Designing a Minibinder Against Holo-[acyl-carrier-protein] Synthase

The target is holo-[acyl-carrier-protein] synthase from Bacteria, the enzyme that attaches the phosphopantetheine arm of coenzyme A to acyl carrier protein. The sequence used here may be one domain of it.

Target sequence: MILRSGVDIVEIRRLDEVNPAIRERFIRRVFTEREIELAGGSSASLAGRFAAKEAVSKALGTGIGYVRWREIEIQRGLAGEPRLVLHGRAQEVARHLGLQTWTVSISHGREHAVAMAVAIGEEGDGIQ

The binder is a minibinder, a single chain of 65 residues built mostly from four helices.

Starting binder sequence: SKAEEEQENGQLALLIISMSGDEELAAKVKEALKDDGKAASVSEIINGSDATQELKDKIKEYLAQ

Structure prediction before any mutation:
């Protein structure tokens, strides 16, 4: 059994401190269209998803770089909970590590958003 | 223009740095961005800083696309 985790914390106000054009360009580069729709313009919601992407990238062991921002997508489940979907290089890394089951949790207060990612699985199909 | 693009890219890098919590680097980049002529030096400031390679990689990925 393999267990991986990551955590990240973000100041929400950082998104509000920049002019709208810079904020919009950042948002379009970091988030998928679905994530943008789900956030509804809320800086707290966007900061939470940003923290979740960071937490997942830490659990993958890569950080953001090779694995791209939009490859770690935080959708909304039926109960309103964050639901992780991995694409591209993020998906490939998770598969290589044998990570099969993920959970992501997001919380925010007035000033900060925090997210945690946990993944479990079994070693990949190959011999050690 | 190129000058406007460099200023905009610098402001985007500053946002990433600020959200990552590197206040010292954020202050240096913010100071450089006060002068449009210095906006071109932001990349050198970031790469020459004590920031983690993870942060530098985040900025590269964002600015690349």
């Amino acid at each position: 059994m393999i267990l991986r985790s990551g955590v990240d914390i973000v100041e929400i106000r950082r998104l509000d401190e920049v002019n709208p054009a810079i904020r919009e360009r950042f948002i379009r580069r970091v988030f998928t269209e679905r994530e943008i729709e789900l956030a509804g313009g809320s800086s707290a919601s966007l900061a939470g998803r940003f923290a979740a992407k960071e937490a997942v990238s830490k659990a993958l062991g890569t950080g953001i770089g090779y694995v791209r921002w939009r490859e770690i997508e935080i959708q909304r489940g039926l109960a309103g909970e964050p639901r992780l979907v991995l694409h591209g290089r993020a998906q490939e890394v998770a598969r290589h590590l044998g990570l099969q089951t993920w959970t992501v949790s997001i919380s925010h207060g007035r000033e900060h958003a925090v997210a945690m990612a946990v993944a479990i699985g079994e070693e990949g199909d190959g011999i050690q | 223009s190129k000058a406007e693009e460099e200023q905009e890219n610098g402001q985007l890098a500053l946002l990433i740095i600020s959200m990552s919590g590197d206040e010292e680097l954020a202050a240096k980049v913010k100071e450089a961005l006060k002068d449009d002529g210095k906006a071109a030096s932001v990349s050198e400031i970031i790469n020459g800083s004590d920031a983690t390679q993870e942060l530098k990689d985040k900025i590269k990925e964002y600015l690349a696309q």

Every structure and every outcome described here is a model's prediction; none has been measured in an experiment.

The site on the target combines a greasy surface with a good deal of positive charge. Target helices supply Leu15, Ile22, Phe26, Phe50 and Trp69 on the apolar side, and Arg14, Arg25 and Arg29 on the charged side. A nearby loop adds Tyr66, Val67 and Arg68. The target's Glu11 and Glu54 bring some negative charge as well.

The starting binder meets this surface mainly with its first and fourth helices. In helix 1, Leu12, Leu15, Ile16 and Met19 lie against the target's apolar residues, while Glu8 pairs with the target's Arg25. Glu23, in helix 2, forms a salt bridge with the target's Arg14. In helix 4, Lys58 pairs with the target's Glu54, Glu61 pairs with the target's Arg68, and Tyr62 reaches the target's Phe26 and Arg29. This design is the first incumbent, the design against which each substitution is judged.

The first step is p.Gln11Phe + p.Gln65Ser, and the double variant is less likely to bind than the incumbent, by the model. Binder residue 11 sits in helix 1, where Gln11 rests against the target's Ile22, and Phe11 rests there too. Residue 65, at the end of the chain, makes only slight contact with the target's Arg29 before and after. The binder's Leu15 loses its contact with the target's Leu15, while Glu61 gains one with Gly65. The apolar ring brings no new partner, and the contacts do not show which substitution does the harm. The incumbent stays.

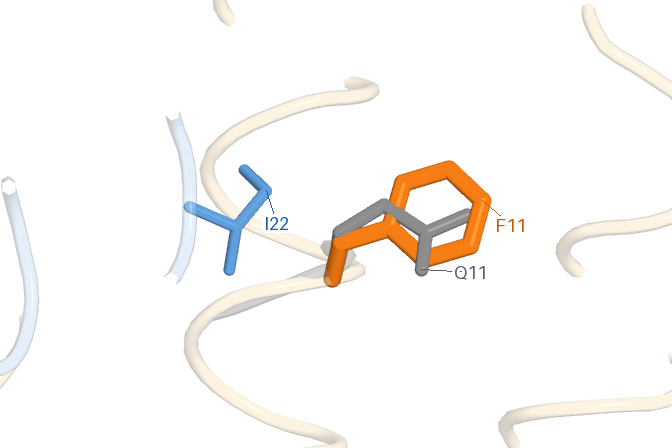
Close-up of p.Gln11Phe beside the target's Ile22, with the old side chain in gray, the new one in orange and target residues in blue. The close-ups each come from a single predicted structure, whose polar contacts are dashed; some don't hold up in repeat predictions, and the text doesn't count them.

Next comes p.Glu23Ala, tested alone. By the model, this variant is less likely to bind. Glu23 in helix 2 forms a salt bridge with the target's Arg14, although it also lies near the target's Glu11, which carries the same charge. Ala23 has no steady contact with the target. The likely reading is that losing the attraction to Arg14 costs more than is gained by relieving the repulsion from Glu11. The incumbent is kept.

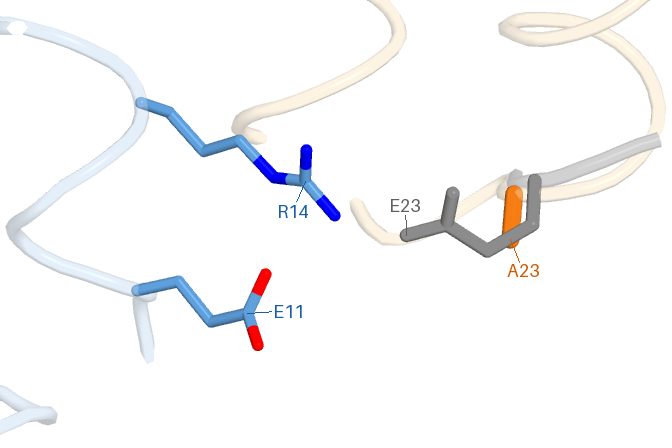
Close-up of p.Glu23Ala, with the target's Glu11 and Arg14.

The following step returns to helix 1 with p.Gln11Lys, which is about as likely to bind as the incumbent, by the model. Lys11 keeps the contact with the target's Ile22. The binder's Leu15 again loses its contact with the target's Leu15, and Glu61 again gains Gly65, just as in the Phe11 variant. Since those shifts accompany a neutral result here, they are poor candidates for explaining the worse result there. A long, flexible side chain, charged or not, appears tolerable at this position. The incumbent does not change.

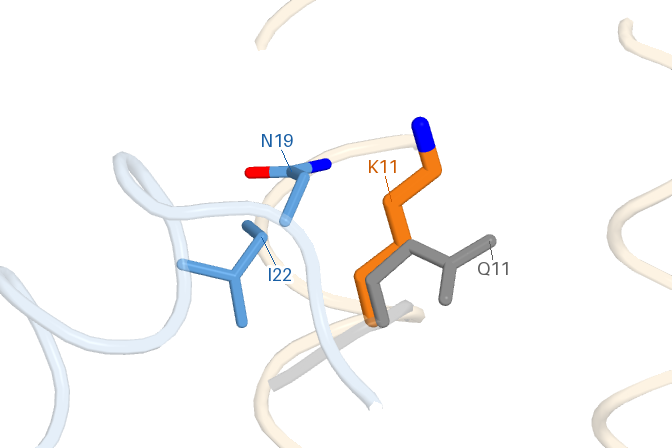
Close-up of p.Gln11Lys, with the target's Asn19 and Ile22.

In p.Leu15Tyr + p.Asp57Asn, one substitution falls in helix 1 and the other in helix 4. The pair is far less likely to bind, by the model. Leu15 sits among the target's Arg14, Leu15, Val18 and Phe26, whereas Asp57 lies only at the fringe of Ile64 and Gly65. The model finds no dependable placement for the variant, so there are no new contacts to read. Tyrosine is bulkier and more polar than leucine, which may suit this apolar setting poorly, but the pair cannot be separated. The incumbent remains.

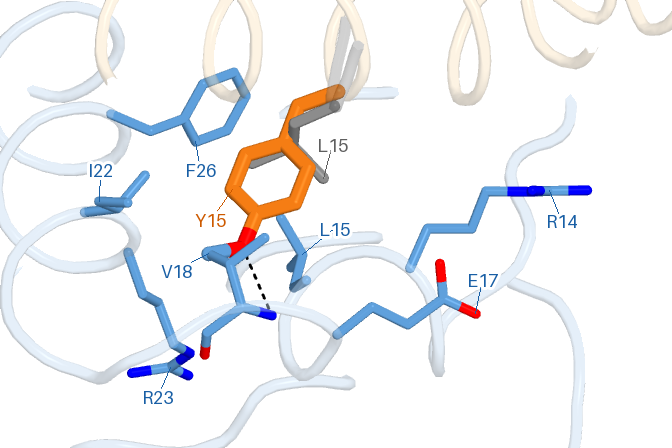
Close-up of p.Leu15Tyr, with target residues including Arg14, Leu15, Val18 and Phe26.

Another helix 1 position is tested by p.Met19Tyr, and the single substitution leaves the binder far less likely to bind, by the model. Met19 reaches the target's Arg14, Leu15, Phe26 and Phe50, one of the broadest sets of contacts in the design. With Tyr19 the predicted complex is no longer well defined. The rigid, bulkier ring may not fit where the flexible methionine does. The incumbent holds.

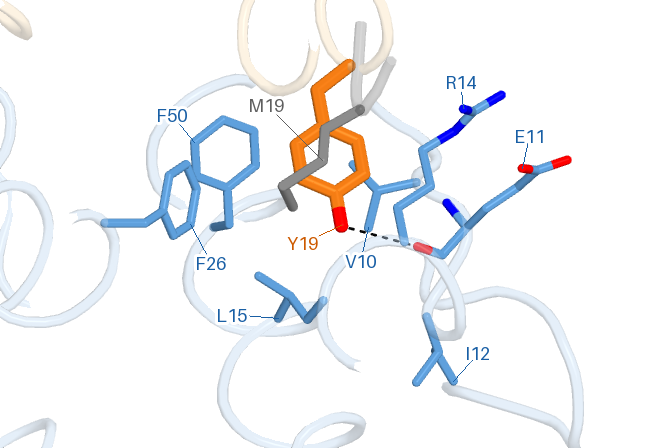
Close-up of p.Met19Tyr, with target residues including Arg14, Leu15, Phe26 and Phe50.

For p.Leu63Met, in helix 4, the model sees no real difference: the variant is about as likely to bind as the incumbent. Leu63 only grazes the target's Arg29, and Met63 has no steady target contact at all. A side chain that contributes so little at the interface probably has little to lose there. The incumbent stays in place.

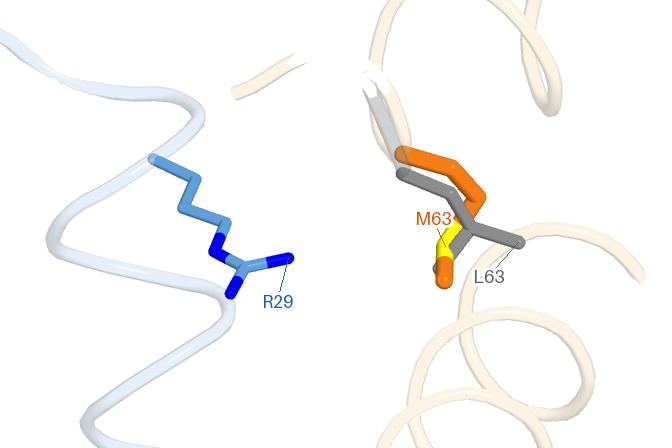
Close-up of p.Leu63Met beside the target's Arg29.

The step p.Met19Gln + p.Glu61Lys changes helix 1 and helix 4 together, and the result is far less likely to bind, by the model. Met19 gives up its apolar side chain for a polar one at the contact with the target's Leu15, Phe26 and Phe50. Lys61 replaces an acid that pairs with the target's Arg68. Either change could plausibly hurt, but the variant has no reliable predicted placement, and the pair does not reveal how the cost is shared. The incumbent is retained.

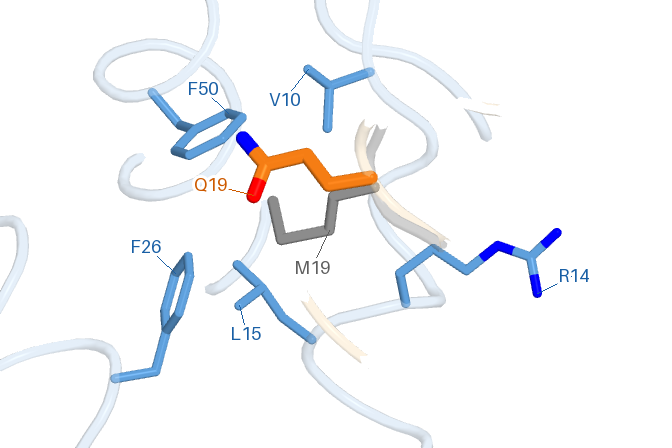
Close-up of p.Met19Gln, laid onto the earlier design's pose, with target residues including Arg14, Leu15, Phe26 and Phe50.

Two helix 4 residues change in p.Glu61Arg + p.Leu63Ile. This variant is more likely to bind, by the model, and it becomes the new incumbent. Arg61 gives up the salt bridge with the target's Arg68 and now sits near that like charge, yet its side chain hydrogen-bonds to the backbone of the target's Gly65. Ile63 still only grazes Arg29. Elsewhere, the side chains of Glu54 and Tyr62 gain hydrogen bonds to the backbone of the target's Ile64 and Trp69, respectively. These new polar contacts may offset the lost salt bridge, though neither substitution can be credited alone. Both are carried forward.

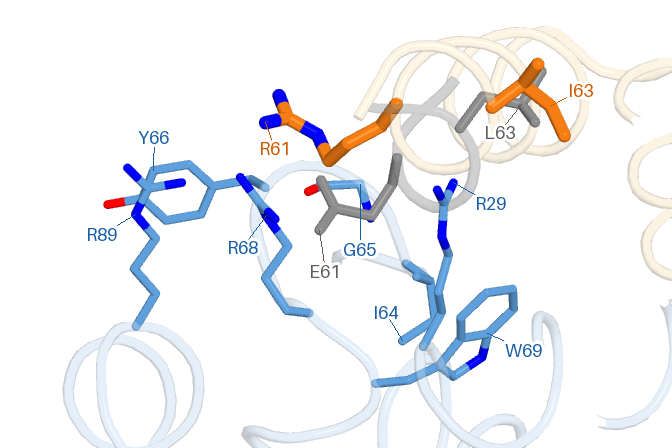
Close-up of p.Glu61Arg + p.Leu63Ile, with target residues including Arg29, Gly65, Arg68 and Trp69.

Against this new incumbent, p.Glu8Arg + p.Gln11Leu is far less likely to bind, by the model. In the incumbent's pose Glu8 touches the target's Ile22, without the salt bridge to Arg25 seen at the start. Arg8 instead places a positive charge near the target's Arg25, and this repulsion is a plausible part of the loss. Leu11 keeps the contact with Ile22. The binder's Asn9 loses its hydrogen bond to Arg25, and Ile16 loses Trp69. Because the substitutions come together, their shares stay unknown. The incumbent is unchanged.

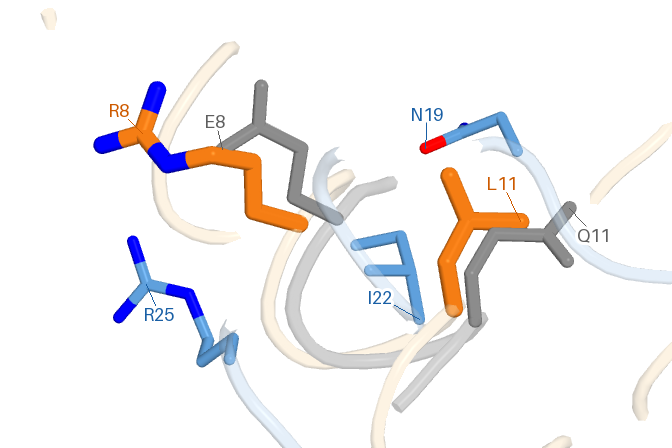
Close-up of p.Glu8Arg + p.Gln11Leu, with the target's Asn19, Ile22 and Arg25.

With p.Glu8Ile alone, the binder is less likely to bind, by the model. Ile8 leaves the target's Ile22 and lies against Arg25 instead. Asn9 again loses its hydrogen bond to Arg25, and Arg61 loses its contact with the target's Arg68. An uncharged side chain cannot offer the target's arginine an opposite charge, which may matter here. The incumbent stands.

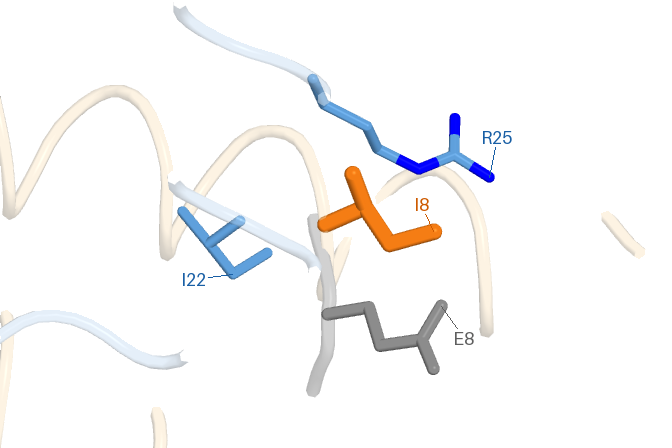
Close-up of p.Glu8Ile, with the target's Ile22 and Arg25.

The step p.Arg61Tyr revisits helix 4, and the model rates the variant about as likely to bind as the incumbent. Tyr61 keeps a contact with the target's Arg68 but gives up the hydrogen bond to the backbone of Gly65. It also removes the like charge near Arg68, and Gln65 of the binder gains contact with the target's Arg29. These losses and gains may roughly cancel. Arg61 stays in the incumbent.

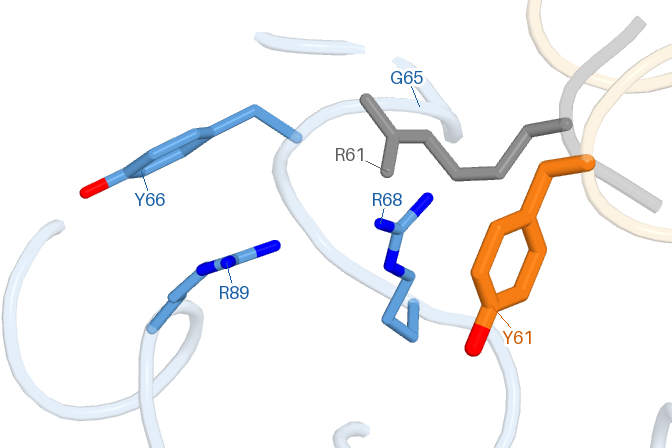
Close-up of p.Arg61Tyr, with the target's Gly65, Tyr66, Arg68 and Arg89.

At the same position, p.Arg61Lys also leaves the prediction about level with the incumbent. Lys61 retains the positive charge near the target's Arg68 and the contact with it, but not the hydrogen bond to Gly65's backbone. With two replacements lacking that bond and neither doing worse, the bond is probably not essential. Arg61 remains.

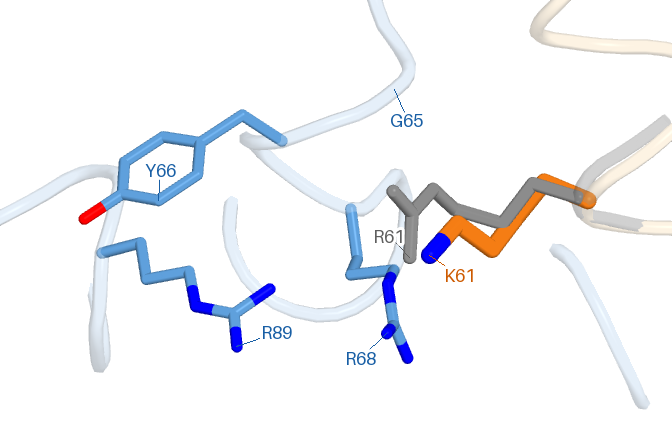
Close-up of p.Arg61Lys, with the target's Gly65, Tyr66, Arg68 and Arg89.

The next step, p.Ala51Ser, is a small change in the loop before helix 4. The variant is far more likely to bind, by the model, and becomes the incumbent. Ala51 has no steady target contact, and Ser51 makes only light contact with the target's Tyr66, Val67 and Trp69. The larger changes lie elsewhere, because the whole pose shifts. Glu8 regains its salt bridge with the target's Arg25, and the backbones of Ile46 and Asn47 hydrogen-bond to Arg29. Glu54 no longer sits near the target's like-charged Glu54, while Leu12 loses Ile22. The gain probably owes more to the new placement than to serine's own slight contacts. Ser51 is carried forward with Arg61 and Ile63.

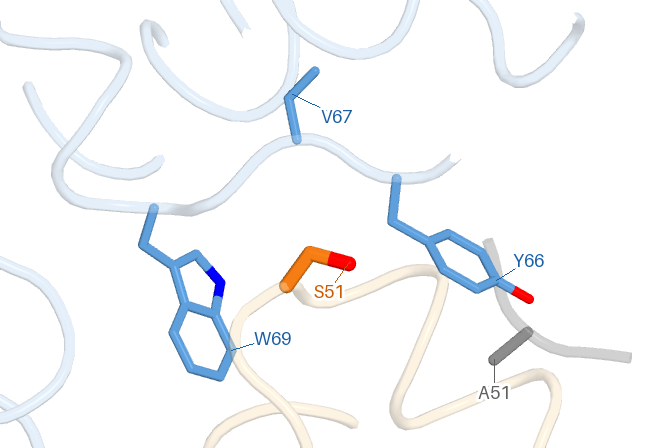
Close-up of p.Ala51Ser, with the old binder laid onto the new pose and the target's Tyr66, Val67 and Trp69 shown.

Two helix 1 acids are replaced in p.Glu5Arg + p.Glu8Val, which is about as likely to bind as the incumbent, by the model. Glu5 sits at the edge of the target's Arg25, and Arg5 makes no steady contact. Val8 keeps contact with Arg25 but loses both Ile22 and the salt bridge. The contacts do not explain why this costs nothing, and the result tempers any claim that an acid at position 8 is indispensable. The incumbent is kept.

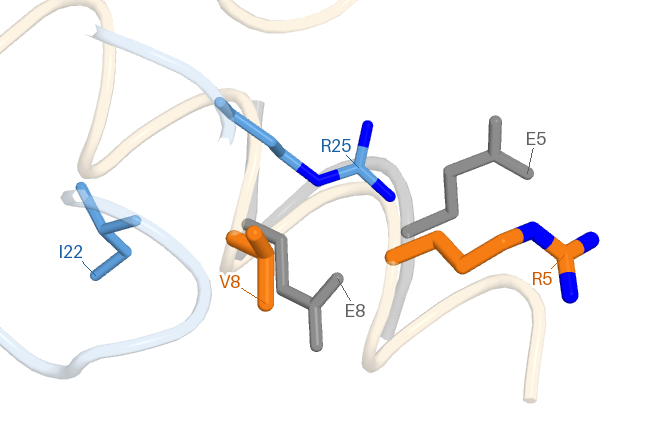
Close-up of p.Glu5Arg + p.Glu8Val, with the target's Ile22 and Arg25.

In p.Ser51Pro + p.Glu54Asp, the loop and the start of helix 4 change together, leaving the binder far less likely to bind, by the model. Pro51 loses the light contacts of Ser51, and the shorter Asp54 loses Glu54's contact with the target's Tyr66. The pose shifts, and the backbone hydrogen bonds from Ile46 and Asn47 to Arg29 disappear, as does the one between the backbones of Asp50 and the target's Trp69. Proline's rigidity may disturb this loop, but the effect of Asp54 cannot be separated. The incumbent stays.

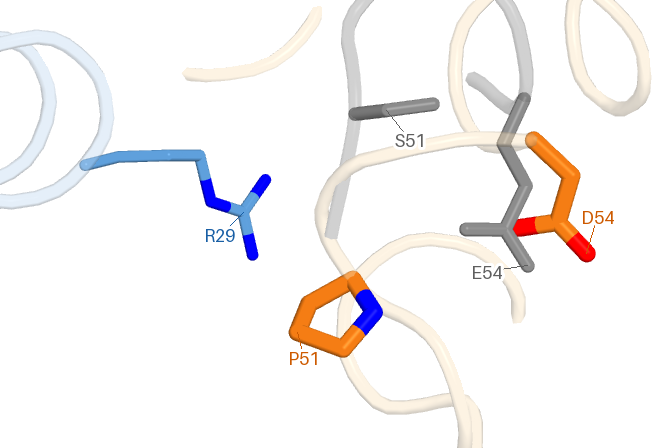
Close-up of p.Ser51Pro + p.Glu54Asp, with the old binder laid onto the new pose and the target's Arg29 shown.

A different pair at the same positions, p.Ser51Lys + p.Glu54Asn, is likewise far less likely to bind, by the model. Lys51 has no steady target contact. Asn54 exchanges Tyr66 for a hydrogen bond to the backbone of the target's Thr62. The pose shifts again: Lys58 pairs with the target's Glu54 and Leu12 meets Ile22, as in the starting design, while Glu8 loses its salt bridge with Arg25 and Ile46 its backbone bond to Arg29. The long, charged lysine may not suit the place that serine fills, though Asn54 could share the blame. Ser51 and Glu54 remain.

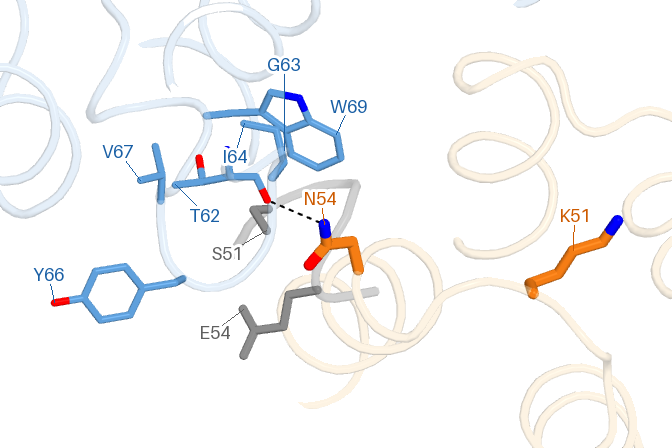
Close-up of p.Ser51Lys + p.Glu54Asn, with target residues including Thr62, Tyr66, Val67 and Trp69.

At the first position of helix 4, p.Thr52Tyr is less likely to bind than the incumbent, by the model. Thr52 hydrogen-bonds to the target's Glu54 and Trp69 and lies against Glu54. Tyr52 merely grazes both. The larger side chain probably cannot settle where the small, polar threonine does. Thr52 is retained.

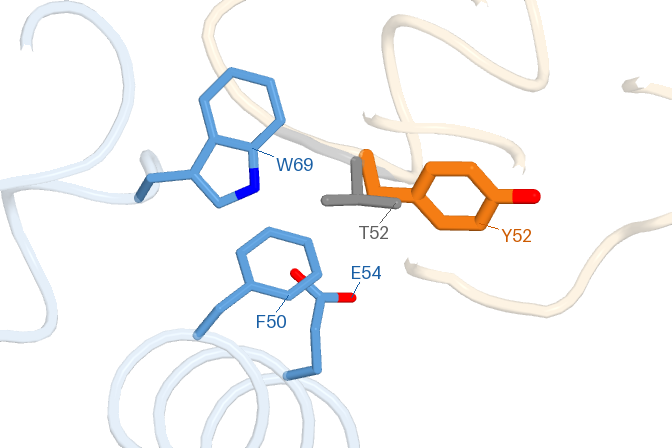
Close-up of p.Thr52Tyr, with the target's Phe50, Glu54 and Trp69.

The step p.Ile46Gln + p.Gln53Trp joins helix 3 to helix 4, and the double variant is less likely to bind, by the model. Gln46 keeps the hydrogen bond from its backbone to the target's Arg29, as expected of a bond that does not use the side chain. Trp53 touches Thr62 as well as Tyr66, but the binder's Asp57 loses both its hydrogen bond to Tyr66 and its packing there. The bulky indole may be crowding out Asp57, although the pair leaves this open. The incumbent is unchanged.

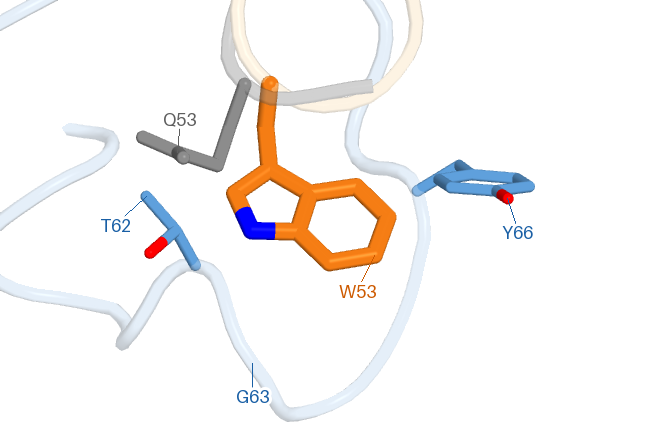
Close-up of p.Gln53Trp, with the target's Thr62, Gly63 and Tyr66.

The best design is therefore the starting binder with p.Ala51Ser + p.Glu61Arg + p.Leu63Ile, and by the model it is far more likely to bind than the start.

Final binder sequence: SKAEEEQENGQLALLIISMSGDEELAAKVKEALKDDGKAASVSEIINGSDSTQELKDKIKRYIAQ

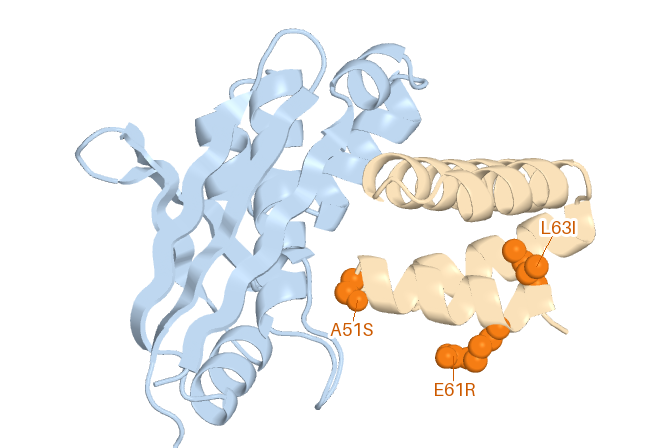
The whole final complex, with the target in pale blue, the binder in pale orange and the side chains that differ from the start as orange spheres.

What this target wants, as far as the predictions go, is an apolar ridge with acids placed around it. The ridge is helix 1: Leu12, Leu15, Ile16 and Met19 face the target's Phe26 and its neighbors. At position 19 the predictions favor methionine over tyrosine, and the glutamine variant also fails, though in company. Leucine is the safer choice at 15, where the only alternative came with a second change. Leu12 and Ile16 were never varied, so their importance is inferred from contacts alone.

The target's arginines favor acids nearby. Glu23, facing Arg14, has the clearest support, since removing it alone hurts. At position 8 glutamate is a sensible default, but valine, paired with another change, costs nothing; arginine there is best avoided, with the caution that it too was tested in a pair. Asp50 pairs with the target's Arg29 and Arg68 in the final design, but was not tested.

The turn into helix 4 favors small, polar side chains: serine at 51 and threonine at 52. Tyrosine at 52 is unfavorable, and proline or lysine at 51 looks risky, though both came with changes at 54. Nearby, Gln53, Glu54 and Asp57 all meet the target's Tyr66, and the predictions give no reason to put a bulky ring among them.

Other positions are more forgiving. Position 61 accepts arginine, lysine or tyrosine in the improved design, position 63 matters little in the one test made of it alone, and position 11 tolerates lysine, while its apolar replacements appear only in losing pairs. The broader lesson is that a contact gained or kept is not enough: the predictions favor changes that let the whole binder settle well.